A phenylalanine on a helix, with valine, methionine and leucine side chains nearby, marked this site on the target, a phospholipid-binding protein of the PBP family.

Target sequence: MADFRLWSDDFPTNGFMSKAQEYHDKSFGGDGENISPALQWDAPPADTQSFALTVHDPDAPTGSGFWHWIVVNIPADARSLPRNAGKADGSLLPQGALQLRNDYGTVGFGGAAPPRGDRTHRYIFRLHALKVPHLPVNAETTNAVARFMTHLNEIDSATHTGLYELK

Starting minibinder, 89 residues: DVFDFDSSEFSEEEMRQLLEIGVEAFVEQLGEEALRAFLRYVESHDLDKESLERLAEELGLKPNAKALLYIYLQMGPEEYRRRLREFLQ

The two are predicted to dock like this:
């Protein structure tokens, strides 16, 4: 059996992301393009009914790290998200998928903005294979509640980690 | 472990959202009478994590209904009982 795996052609696992993935809001120290990477996956568990995607910086100096992107209800037959799928309007996502607010307070992908001069931060892209076709969440649901409901319904997950730093 | 979600505290709004999700899922799976029986049980027992995990298994709870048991750990028994009764009104 092949292993469930997630990757991006935009950067290798444990490799550096580019300014494309840097956050665009200068009040957070970002001066990038805020473009979510292209993602691809294969060999999900056979009983997968949907996916959720999370992007987490565990190195951020907060209690739970920083959550950059949360997408739920990705259809079971999906095997990729195109570059910039994290646009706030969701126009590049598969039908049925729902984006929640990230820890910047915006909908969709919020790129990397680690403190200038800090150590390299990890950005863990995690694709969660779920045993239900939909989570009982909506646009008003916080990402913490949605992540909890994801956890309760998870069969397995696959990760792809990008690195970023600002000098 | 179903109840071992990074035990960060949920806000008041997040706990309310979880209570709504959990109650609705529990009622959908087992019915309102079962929910009231569950409330009577928790009114007479203080439950720990192991007891809640065992109860979830014994009831055969589907994932979303387990949210109702998880918030017991965070609220504590008195607040949980009060909120659940109000929800059933």
């Amino acid at each position: 059996m092949a292993d469930f795996r997630l990757w991006s052609d935009d950067f290798p696992t444990n490799g550096f992301m580019s300014k494309a993935q840097e956050y665009h809001d200068k009040s957070f120290g970002g001066d990038g393009e805020n473009i979510s990477p292209a993602l691809q996956w294969d060999a999900p568990p056979a009983d997968t009914q949907s996916f959720a995607l999370t992007v987490h910086d565990p190195d951020a100096p907060t209690g739970s790290g920083f959550w950059h992107w949360i997408v739920v209800n990705i259809p079971a037959d999906a095997r990729s998200l195109p570059r910039n799928a994290g646009k706030a309007d969701g126009s590049l996502l598969p039908q049925g998928a729902l984006q929640l607010r990230n820890d910047y307070g915006t909908v969709g992908f919020g790129g990397a903005a680690p403190p200038r001069g800090d150590r390299t931060h990890r950005y863990i892209f995690r694709l969660h294979a779920l045993k239900v076709p939909h989570l009982p969440v909506n646009a008003e649901t916080t990402n913490a509640v949605a992540r909890f409901m994801t956890h309760l319904n998870e069969i397995d997950s696959a990760t792809h980690t990008g690195l970023y730093e600002l000098k | 472990d179903v109840f071992d979600f990074d035990s960060s505290e949920f806000s008041e709004e997040e706990m309310r959202q979880l209570l709504e999700i959990g109650v609705e899922a529990f009622v959908e799976q087992l019915g309102e009478e079962a929910l009231r029986a569950f409330l009577r049980y928790v009114e007479s027992h203080d439950l720990d994590k192991e007891s809640l995990e065992r109860l979830a298994e014994e009831l055969g709870l589907k994932p979303n209904a387990k949210a109702l048991l998880y918030i017991y750990l965070q609220m504590g028994p008195e607040e949980y009982r009060r909120r659940l009764r109000e929800f059933l009104q």

All structures and binding verdicts here were computed, and none was checked by experiment.

In the starting model, the binder's Phe5, Phe10, Leu18 and Tyr70 gathered around that phenylalanine, target Phe148. Each step made one swap in the binder and compared the variant with the parent, meaning the best design up to that point.

## Step 1: N64I

Once N64I was made, the predicted interaction was severely undermined. In the binder's fourth helix, Asn64 had rested against target Pro136 and Met149 and hydrogen-bonded to Asn153. An isoleucine side chain cannot form that bond, a plausible cause, although the variant gave no reliable bound model to inspect.

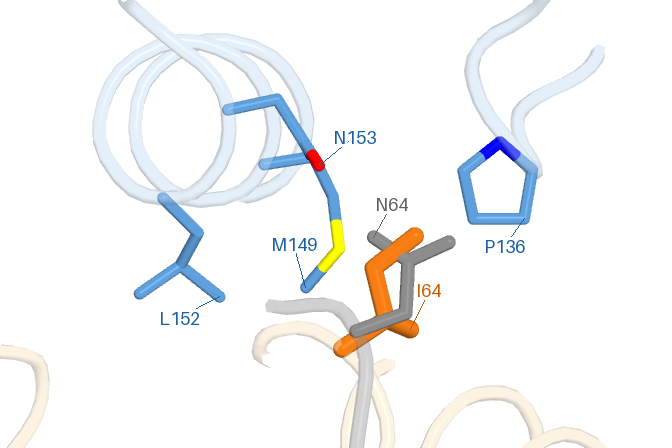
N64I near target Pro136, Met149, Leu152 and Asn153, with the old side chain gray, the new one orange and target residues blue. Here and below, any dashes link polar atoms that lie close in one sampled model; the discussion ignores those that don't recur across predictions.

## Step 2: P63Y

Predicted binding dropped with P63Y. Binder Pro63, also in the fourth helix, had leaned on target Leu152. Tyrosine kept that contact and added packing and a hydrogen bond with target Lys131. Perhaps proline's restraint on the backbone was worth more than the extra contacts.

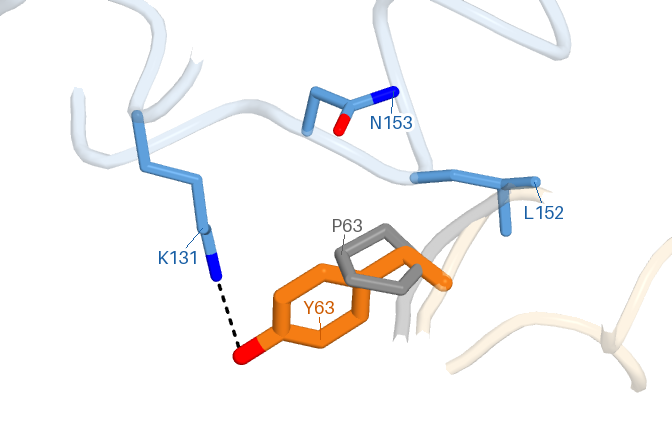
P63Y beside target Lys131, Leu152 and Asn153.

## Step 3: A67D

Against the parent, A67D was computed to be far worse. Ala67, in the same binder helix, had only grazed target Phe148, Met149 and Leu152. The variant could not be placed with confidence, probably because burying a charge among such greasy residues is costly. The starting design remained the parent.

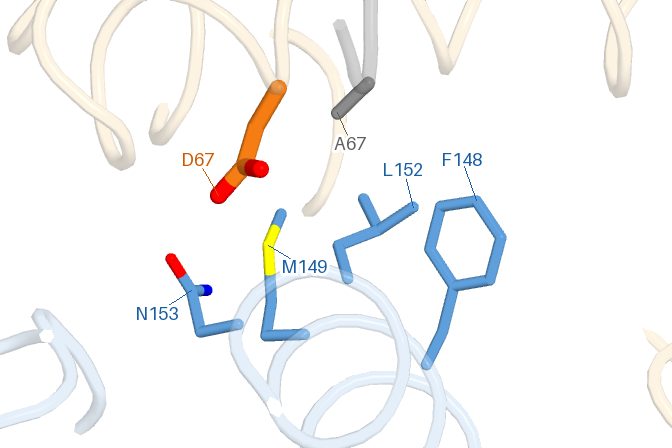
A67D with target Phe148, Met149, Leu152 and Asn153.

## Step 4: E14D

For E14D, the predicted verdict was strongly favorable. In the binder's first helix, Glu14 had hydrogen-bonded to target Thr142 and packed against both it and Val145. Aspartate, one carbon shorter, kept the bond and the Val145 contact, and may have held them with less strain or less loss of flexibility. This variant became the parent.

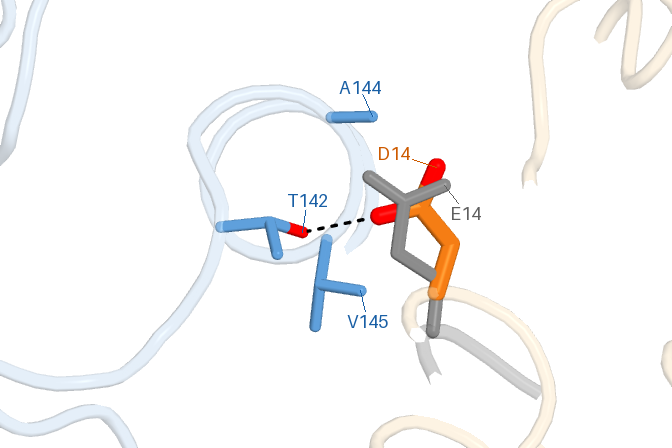
E14D beside target Thr142, Ala144 and Val145.

## Step 5: V2I

The V2I variant was expected to bind about as well as the parent. Val2, in the binder's opening loop, touched target Phe148 and Leu152 in the parent, whereas isoleucine met only Leu152. The extra carbon brought no evident benefit and was not kept.

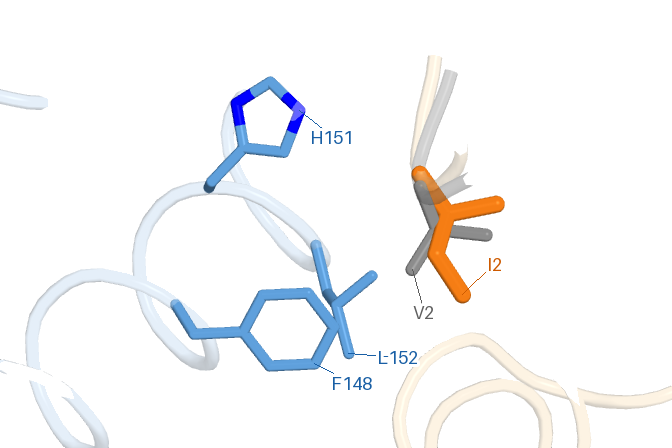
V2I near target Phe148, His151 and Leu152.

## Step 6: D14V

With D14V in place, the modelled interaction was weakened. Valine still touched target Val145 but could not hydrogen-bond to Thr142. Elsewhere, binder Phe5, Phe10 and Tyr70 lost contact with target His151, Ala144 and Phe148, respectively, suggesting that the aspartate helped seat the whole binder.

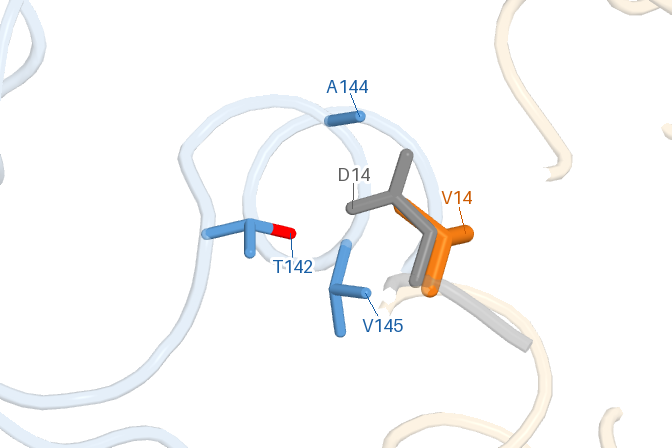
D14V with target Thr142, Ala144 and Val145.

## Step 7: E9V

Given E9V, predicted binding stayed level. Glu9, in the binder's opening loop, had just brushed target Ser64, and valine brushed Ser64 and Ala144. Such glancing contact seemed to make the charge unimportant, and the parent stood.

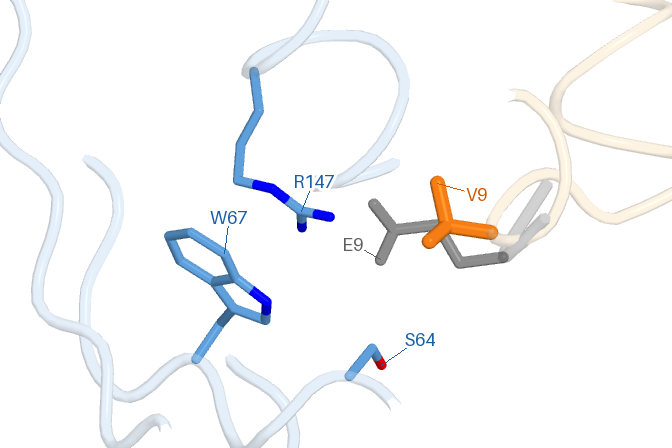
E9V near target Ser64, Trp67 and Arg147.

## Step 8: F5Y

Compared with the parent, F5Y was predicted to bind better. Both rings, projecting from the binder's opening loop, lay against target Phe148 and His151. No hydrogen bond to the target appeared for the added hydroxyl, so the contacts left the gain unexplained. The swap was carried forward.

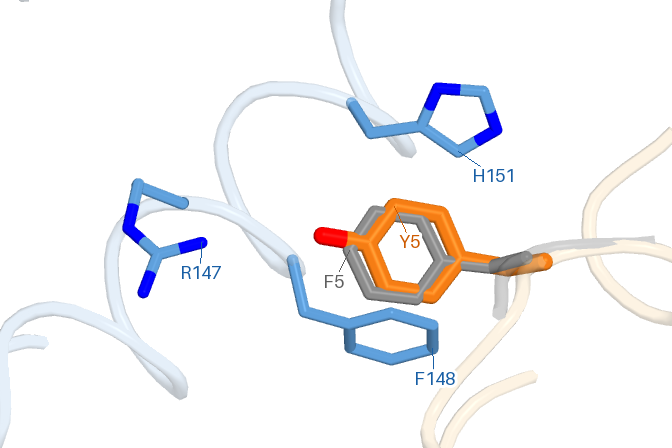
F5Y beside target Arg147, Phe148 and His151.

## Step 9: D1A

The computed verdict on D1A was neutral. The binder's first residue only skimmed target His151, whether aspartate or alanine. Chain ends are often mobile and exposed, which may explain the indifference. The parent kept its aspartate.

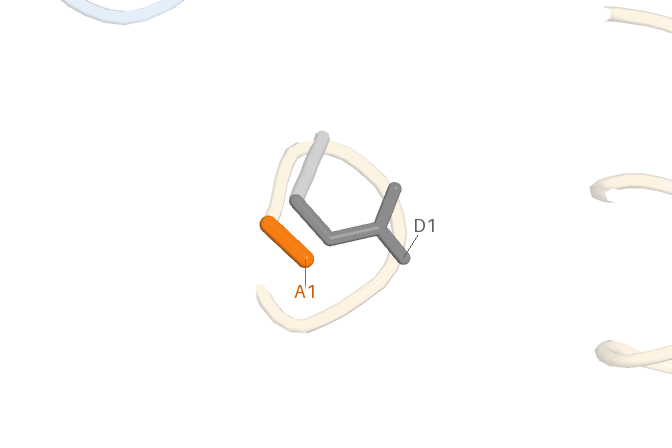
D1A, with no target residue close enough to be drawn.

## Step 10: L18I

The L18I variant was predicted to bind the target better. In the parent's first helix, Leu18 contacted only target Phe148. Isoleucine also reached Val145, as leucine had in the starting design. Branching closer to the backbone may have fitted this hydrophobic patch more snugly, and the variant became the parent.

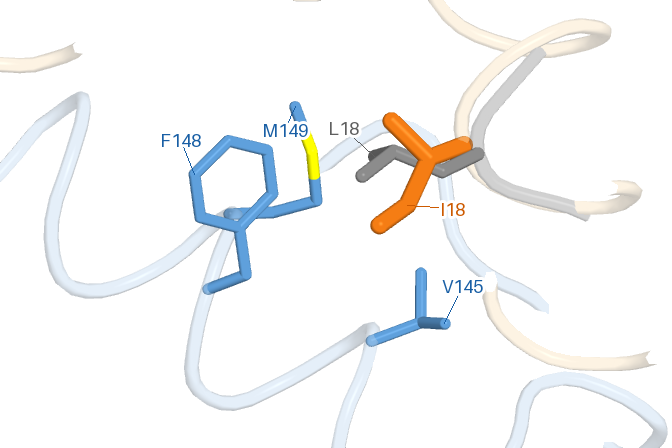
L18I with target Val145, Phe148 and Met149.

## Step 11: F10I

Once F10I was made, the predicted interaction suffered. Phe10, in the binder's opening loop, had covered target Ala144 and Phe148, while isoleucine scarcely reached Phe148. Binder Gln17 also lost its hydrogen bond to the backbone of target Glu140 and its contact with Thr141. The broad ring apparently supported more than its own patch.

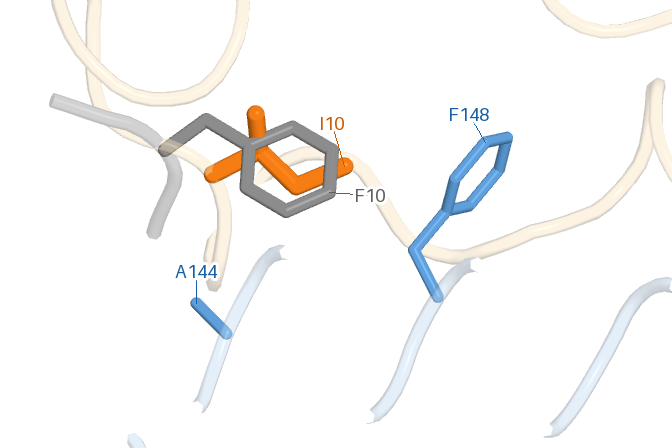
F10I beside target Ala144 and Phe148.

## Step 12: P63L

Modelled binding fell with P63L. Leucine touched target Lys131 and gave up proline's contact with Leu152. Since tyrosine had kept that contact and also fared worse, proline's compact, rigid ring seemed the likelier asset at this binder position.

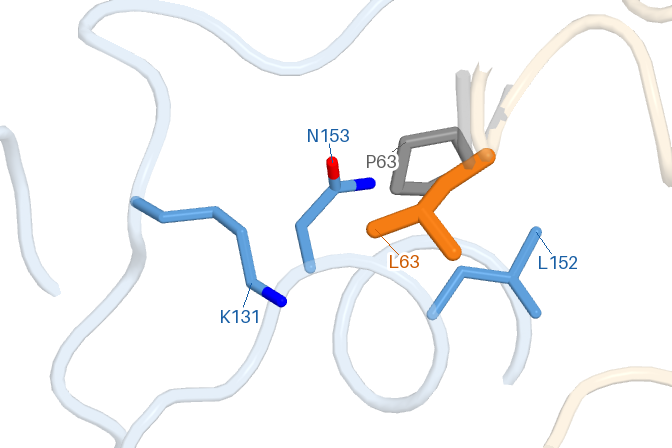
P63L near target Lys131, Leu152 and Asn153.

## Step 13: D14L

Set against the parent, D14L was predicted to be far worse. Leucine packed against target Thr142 and Val145 but lacked aspartate's hydrogen bond, and binder Gln17 lost its links to target Glu140 and Thr141. As with valine, hydrophobic contact appeared a poor substitute for a short polar anchor.

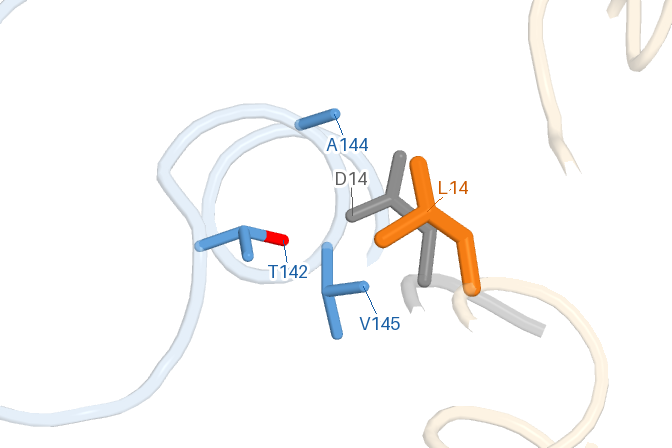
D14L beside target Thr142, Ala144 and Val145.

## Step 14: E9Y

For E9Y, the predicted verdict was neutral. Binder Glu9 rested on target Ser64 in this parent, and tyrosine extended the contact to Gly63. Covering more of this target loop seemed to add little, so the parent was unchanged.

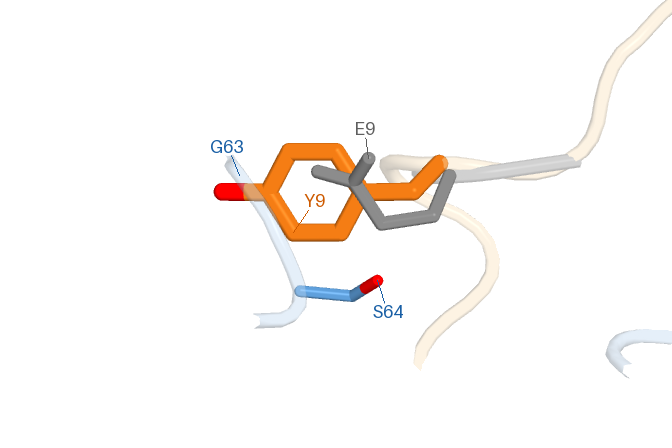
E9Y with target Gly63 and Ser64.

## Step 15: Y5Q

The Y5Q variant was expected to bind less well. Glutamine still touched target Phe148, but replaced tyrosine's packing against His151 with a hydrogen bond. That bond, which must compete with water, probably did not repay the loss of an aromatic face.

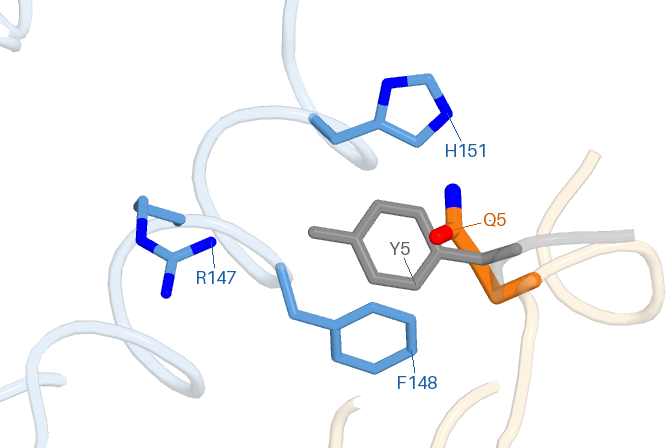
Y5Q near target Arg147, Phe148 and His151.

## Step 16: E13L

After E13L, the modelled interaction was about as strong as the parent's. Glu13, in the binder's first helix, had hardly reached target Thr142, whereas leucine settled against it. A greasy contact at this polar edge seemed worth little, and the swap was not kept.

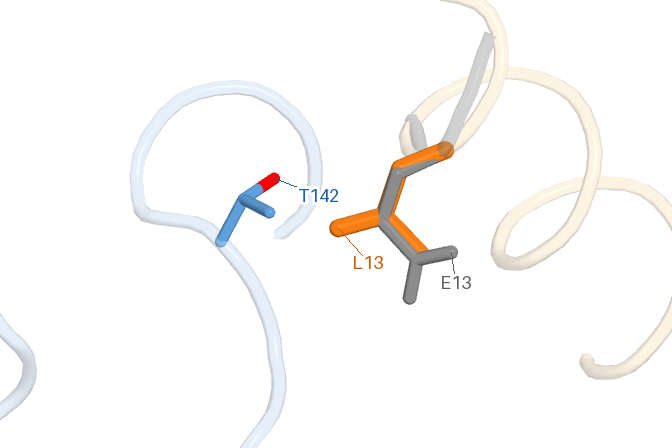
E13L beside target Thr142.

## What the predictions favored

The best design carried E14D, F5Y and L18I. It had a confidently modelled interface and was predicted to bind far better than the start.

Final sequence: DVFDYDSSEFSEEDMRQILEIGVEAFVEQLGEEALRAFLRYVESHDLDKESLERLAEELGLKPNAKALLYIYLQMGPEEYRRRLREFLQ

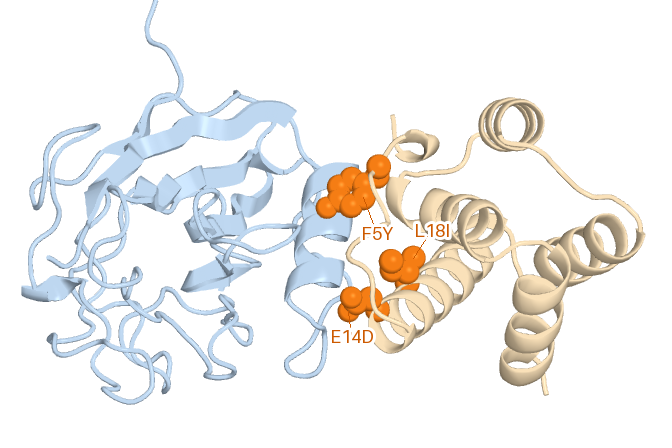
The final complex, with the target pale blue, the binder pale orange and the side chains that differ from the start as orange spheres.

The predictions favored hydrophobic cover around target Phe148: aromatic rings at binder positions 5 and 10, with tyrosine best of those tried at 5, and isoleucine over leucine at 18. Binder Tyr70 on target Phe148, and binder Ile21 on target Pro136 and Met149, extended that cover but were never varied.

Hydrogen bonds flanked this core. On one side, the models preferred a short aspartate at binder position 14 for target Thr142, alongside the untested binder Gln17, which bonded to the target backbone. On the other, they preferred binder Asn64 for target Asn153, with binder Pro63 next door on target Leu152.

The changes to avoid in the binder, by these predictions, were hydrophobic replacements at 14 or 64, bulkier residues at 63, loss of the ring at 5 or 10, and a negative charge in place of the small Ala67. Swaps at peripheral positions 1, 2, 9 and 13 made little predicted difference, even when they added contact.